Substitutions in a minibinder against a Gordonia Lsr2 family protein

A tyrosine on a helix, with a broad ring for packing and a hydroxyl for hydrogen bonding, was the most distinctive residue of this site. The target was an Lsr2 family protein from Gordonia, possibly just one domain, and the binder was a 72-residue miniprotein.

Target: MTLGRVVATLVRIQRIEILDDMDGEPIDPDDFNRVEFEVKLPGRRPVRYCLDLRSANVARFETGIAEYVGMATRVPAGDTTAGTSTRTQARRRNQAIRRWAQENGYEVSTRGRLSADLIEAFEAAVS

Starting binder: QPPIPPGQPYLEIKIRIENPGRRRRERHVLENVILLIPARSAAEAERLARRFEAAIDRLVGPRARRRRRARQ

That tyrosine was the target's Y68. In the starting complex, the binder's two strands paired with target strands, while its first helix lay against Y68 and nearby hydrophobic residues. Structures and binding changes alike came from prediction, and nothing was measured. Each variant carried several binder substitutions and was compared with the template, meaning the best design so far.

R23K/L30E/I56T left computed binding about the same. In the binder's loops, K23 lost target D30, and E30 gave up leucine's contacts with target E62, I65 and V69. In the first helix, the smaller T56 kept target F37 but lost F61. Binder L59 picked up F61, though the contacts did not really explain why so much loss was tolerated.

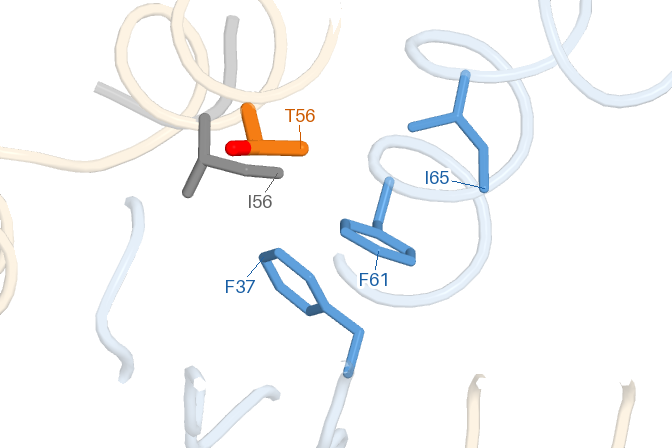
I56T near target F37, F61 and I65, with the old side chain gray, the new one orange and target residues blue. These views use one predicted model apiece and draw its polar contacts as dashes; the text follows the consensus of the predictions, so the two can differ.

With N19H/L59M/R67I, predicted affinity held steady. Loop residue H19 gained a hydrogen bond to target N33, and the flexible M59 reached beyond target M22 to F61 and G64. In the second helix, the uncharged I67 lost the salt bridge to target D21, so gains and losses may have cancelled.

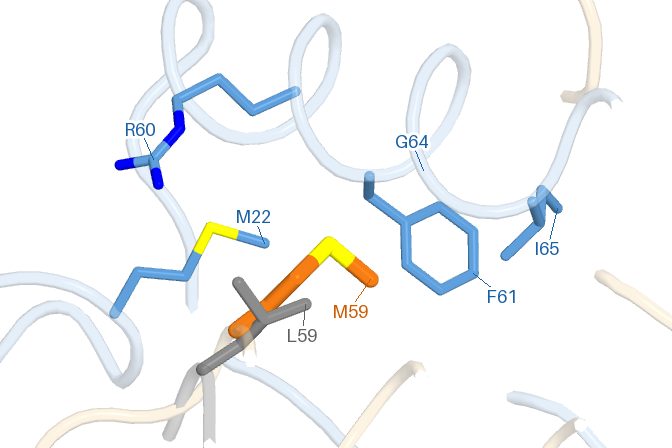
L59M with target M22, F61 and G64.

K14R/R27G/H28Y/R68S made no real difference to the modelled interaction. R14 kept its strand pairing with target E38, and position 27 had no lasting contact either way. Y28 preserved histidine's hydrogen bond to target N33 and traded S55 for E62, while the short S68 largely let go of target Y49.

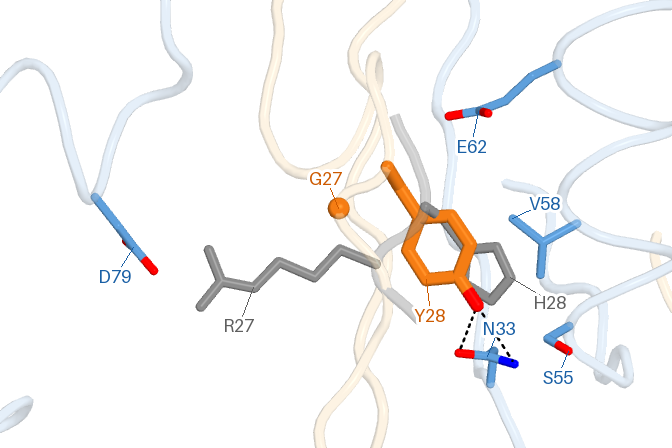
H28Y and R27G with target N33, S55, V58 and E62.

Computed binding stayed level for I4Y/G21A/I34M/L36K. Y4 only grazed target T73, and A21 added contact with target D30. On the second strand, M34 lost its backbone pairing with target V75 but still lay against it. K36 retained leucine's contacts with target T73 and V75, plausibly because lysine's stem is also hydrocarbon.

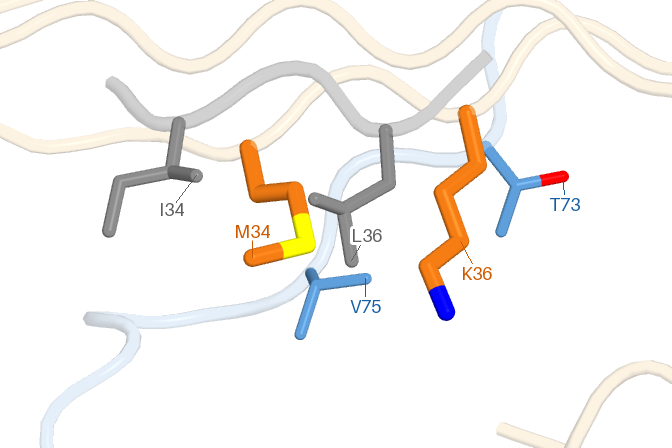
L36K and I34M beside target T73 and V75.

K14I/A42W/I56F/A64N gave essentially unchanged predicted affinity. I14 stayed paired with target E38, W42 covered target L41 and P42, and N64 hydrogen-bonded to the backbone of target D21. The bulkier F56 kept target F37 but exchanged F61 for Y49 and L51. The binder shifted and its H28 lost target N33, S55 and V58, perhaps offsetting the added packing.

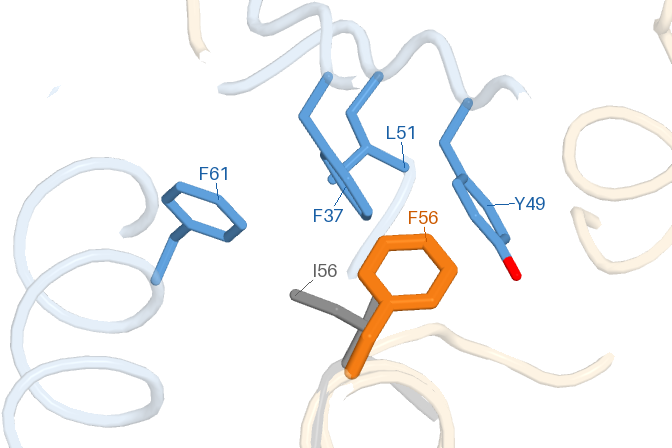
I56F with target F37, Y49, L51 and F61, the old binder overlaid on the new pose.

For I34T/A64G, the modelled interaction was about as strong as before. T34 kept the backbone pairing with target V75 without isoleucine's packing, and G64, having no side chain, mostly lost target D21. Neither side-chain contact seemed essential.

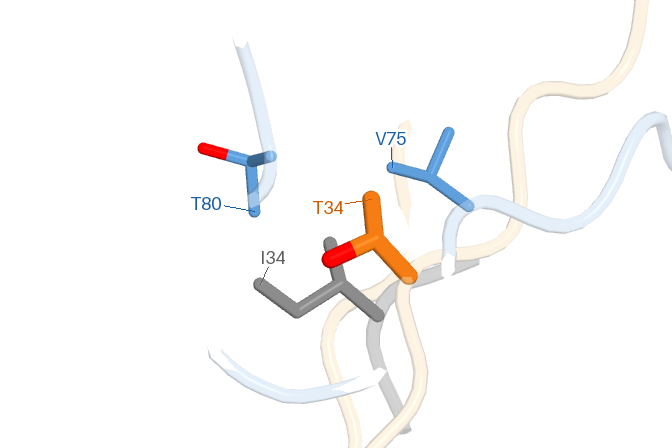
I34T near target V75 and T80.

Q1H/E18D/H28F/V29P raised computed binding and became the template. H1 lost glutamine's contacts with target A72 and T73, while D18 kept the strand pairing with target R34. In the loop, F28 gave up a hydrogen bond but spread across target N33, S55, V58 and E62. P29, lacking an amide hydrogen, rested against target E62 instead of hydrogen-bonding to it. A stiffer, better-packed loop may have helped, although no substitution was tested alone.

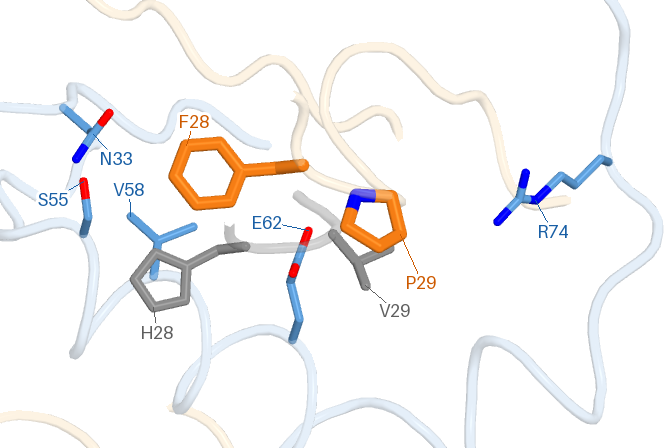
H28F and V29P with target N33, S55, V58 and E62.

Predicted affinity hardly moved with N32D/L36D/F52M/R67Y. Position 32 remained peripheral, and D36 stayed paired with target T73. In the first helix, M52 lost phenylalanine's contacts with target F37 and V39 but held I65 and Y68. Y67 swapped the salt bridge to target D21 for packing against Y49 and L51, and the binder shifted.

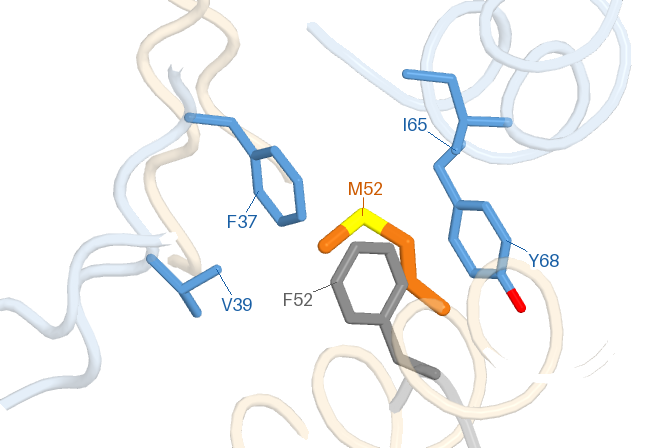
F52M among target F37, V39, I65 and Y68.

The modelled interaction got weaker with N19Q/F52K. Q19 lost the hydrogen bond that asparagine made to target N33 in this template. K52 held target Y68 but lost F37, V39 and I65, and the pose moved. A charge probably suited this hydrophobic patch less than methionine had, though position 19 could share the blame.

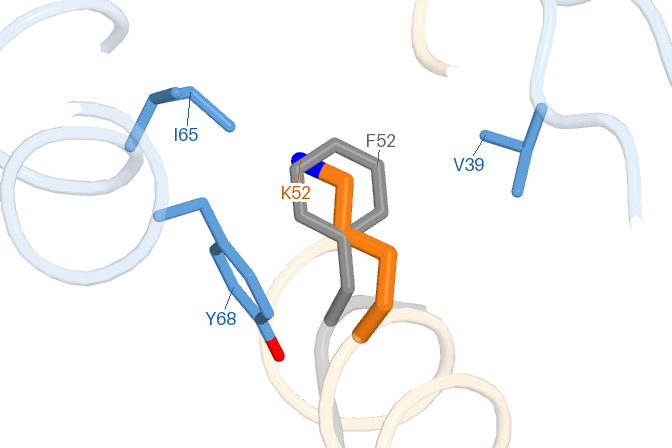
F52K with target V39, I65 and Y68, the old binder overlaid on the new pose.

V33T/G61T/A64G gave higher predicted affinity and was carried forward as the template. T33 stayed at the margin, and G64 again loosened from target D21. In the loop between the helices, T61 kept glycine's backbone pairing with target D21, added a hydrogen bond to that backbone and contacted M22 and D23. Since A64G had appeared earlier without benefit, T61 was the likeliest contributor.

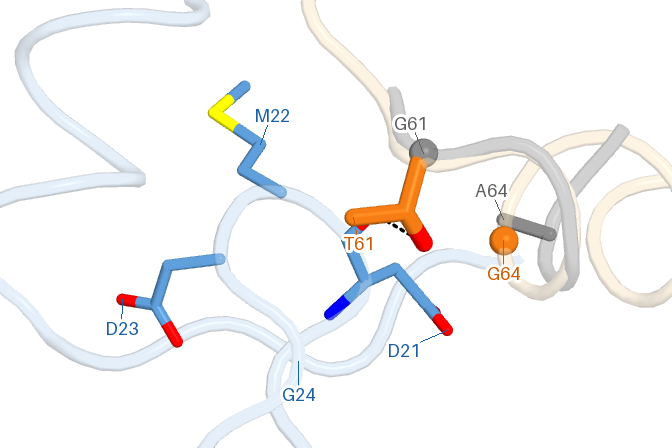
G61T and A64G beside target D21, M22, D23 and G24.

Computed binding went down sharply for I17L/L35F/V60T. On the strands, L17 still met target V35 and V58, and F35 still met target V69, A72 and R74. The more polar T60 largely lost target D21 and L51, and binder R22 lost target D30. Altered side-chain shapes may have strained the fit, but the contacts did not readily explain so large a drop.

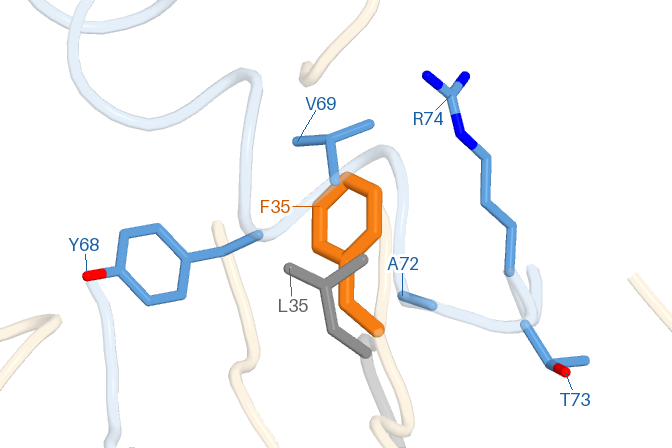
L35F with target Y68, V69, A72 and R74.

N19Y/I37M/R67K lowered predicted affinity. M37 matched isoleucine's contacts with target Y68, M71 and A72, and K67 preserved salt bridges to target D21 and D52. Y19, however, lost the hydrogen bond to target N33, and nearby binder R22 lost its own to N33 and S55. Disruption of that polar loop seemed the likeliest cause.

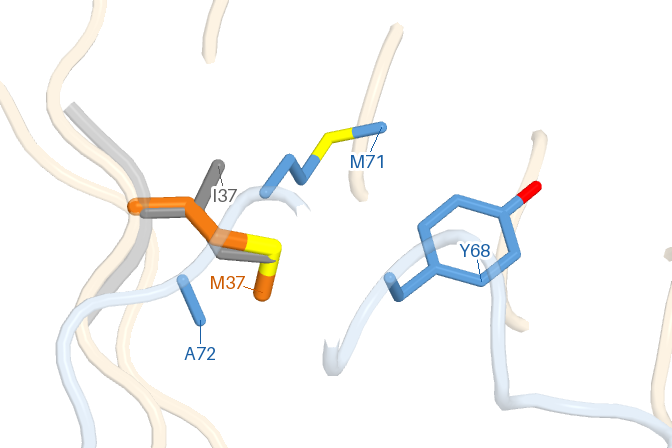
I37M against target Y68, M71 and A72.

With E12M/I15M/R22L/F52N, the modelled interaction got much weaker. On the first strand, M12 added packing against target K40, and M15 against target F37 and F61. But arginine 22 had lain along target D30, D31 and F32, hydrogen-bonding to N33, S55 and the D30 backbone, and leucine kept none of this. The small, polar N52 retained only target Y68. Both losses probably mattered.

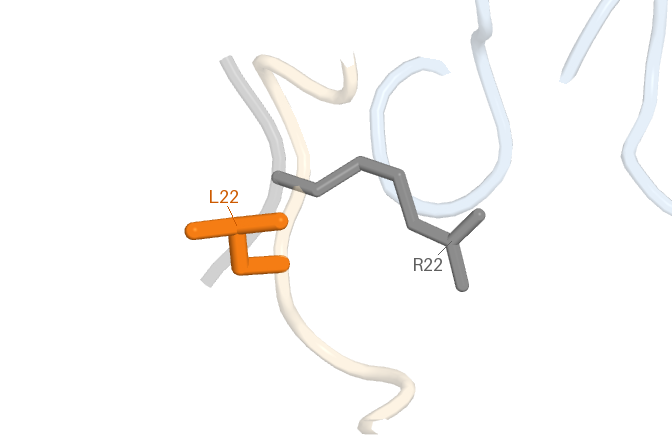
R22L, the old binder overlaid on the new pose, with no target residue close enough to draw.

I13M/R22Q/A42S brought computed binding down. M13 reached target V39 and Y68, while S42 lost a marginal contact with target P42. Q22 still touched target D30 and D31 and hydrogen-bonded to N33 and the F32 backbone, but lost S55. Shorter and uncharged, glutamine may have only partly replaced arginine beside this acidic loop.

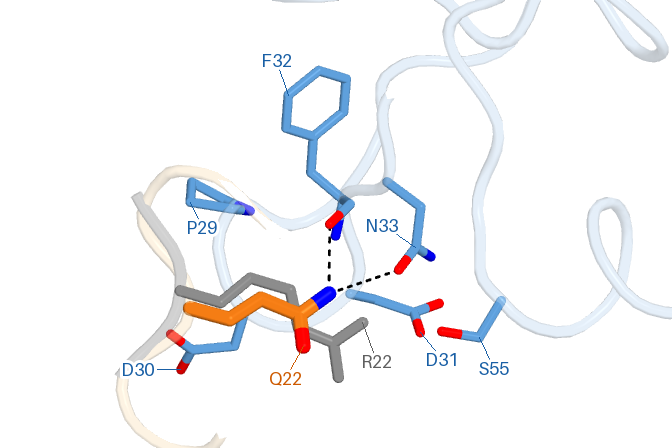
R22Q with target D30, D31, F32, N33 and S55, the old binder overlaid on the new pose.

H1R/L59Q had no clear effect on predicted affinity. At the binder's N-terminus, R1 added hydrogen bonds to the backbone of target G70 and A72, while Q59 kept leucine's contact with target M22. New bonds at a presumably mobile chain end seemed to count for little.

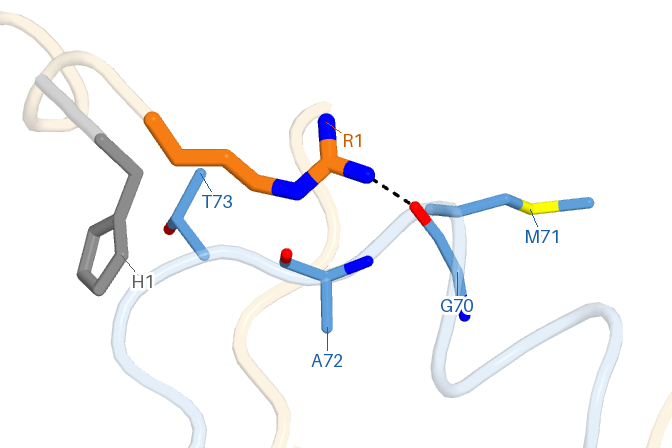
H1R near target G70, A72 and T73, the old binder overlaid on the new pose.

Predicted affinity was lower for R22Y/F28I. Y22 made none of arginine's contacts, and I28 kept target V58 but lost phenylalanine's reach to N33 and S55. Both binder residues had met those same polar target residues, so their effects could not be separated.

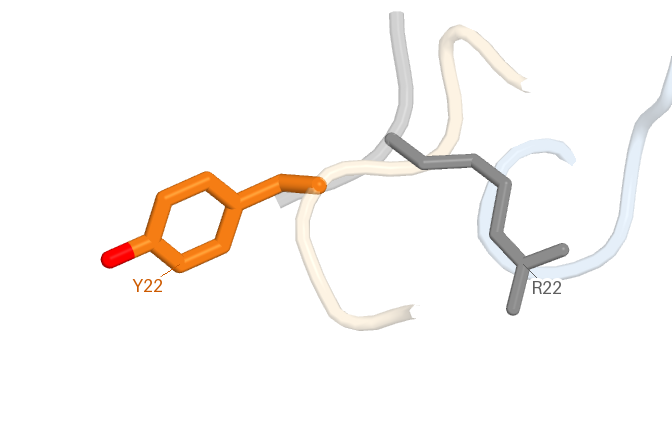
R22Y, the old binder overlaid on the new pose, with no target residue near enough to show.

H1N/R68M made the modelled interaction stronger and became the template. N1 hydrogen-bonded to the backbone of target G70 and A72. In the second helix, M68 gave up arginine's backbone pairing with target C50 but packed against L51 as well as Y49. Because R1 had made similar bonds without benefit, methionine on this hydrophobic surface was the more plausible source of the gain.

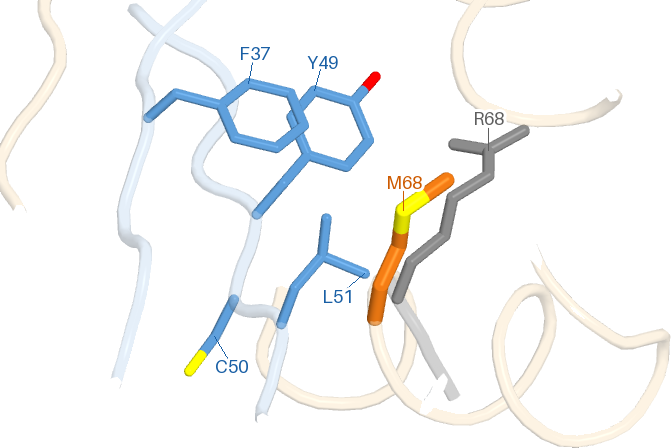
R68M with target F37, Y49, C50 and L51.

That design was the best overall, carrying Q1N/E18D/H28F/V29P/V33T/G61T/A64G/R68M, with far higher predicted affinity than the start.

Final binder: NPPIPPGQPYLEIKIRIDNPGRRRRERFPLENTILLIPARSAAEAERLARRFEAAIDRLVTPRGRRRMRARQ

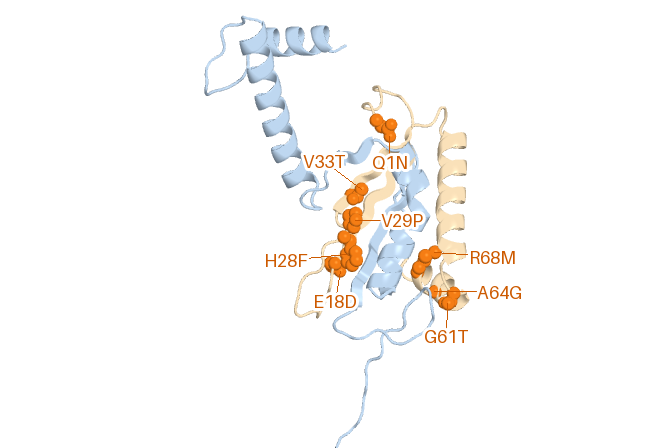
The final complex, target pale blue and binder pale orange, with side chains that differ from the start as orange spheres.

Taken together, the predictions favored backbone pairing along the target's R34 to K40 and T73 to V75, around a hydrophobic centre. Binder position 52 needed a large nonpolar side chain, phenylalanine or methionine, against target I65 and Y68. At the target's D30 to N33 loop and S55, the preferred binder residues were R22 and N19 for hydrogen bonds and an aromatic ring at 28, followed by proline. Threonine at 61 suited the target's D21 loop, and methionine at 68 suited its Y49 and L51.

The predictions argued against lysine or asparagine at binder position 52, replacing R22, glutamine or tyrosine at 19, and the conservative-looking I17L/L35F/V60T. Since every substitution came with others, these preferences remained inferences.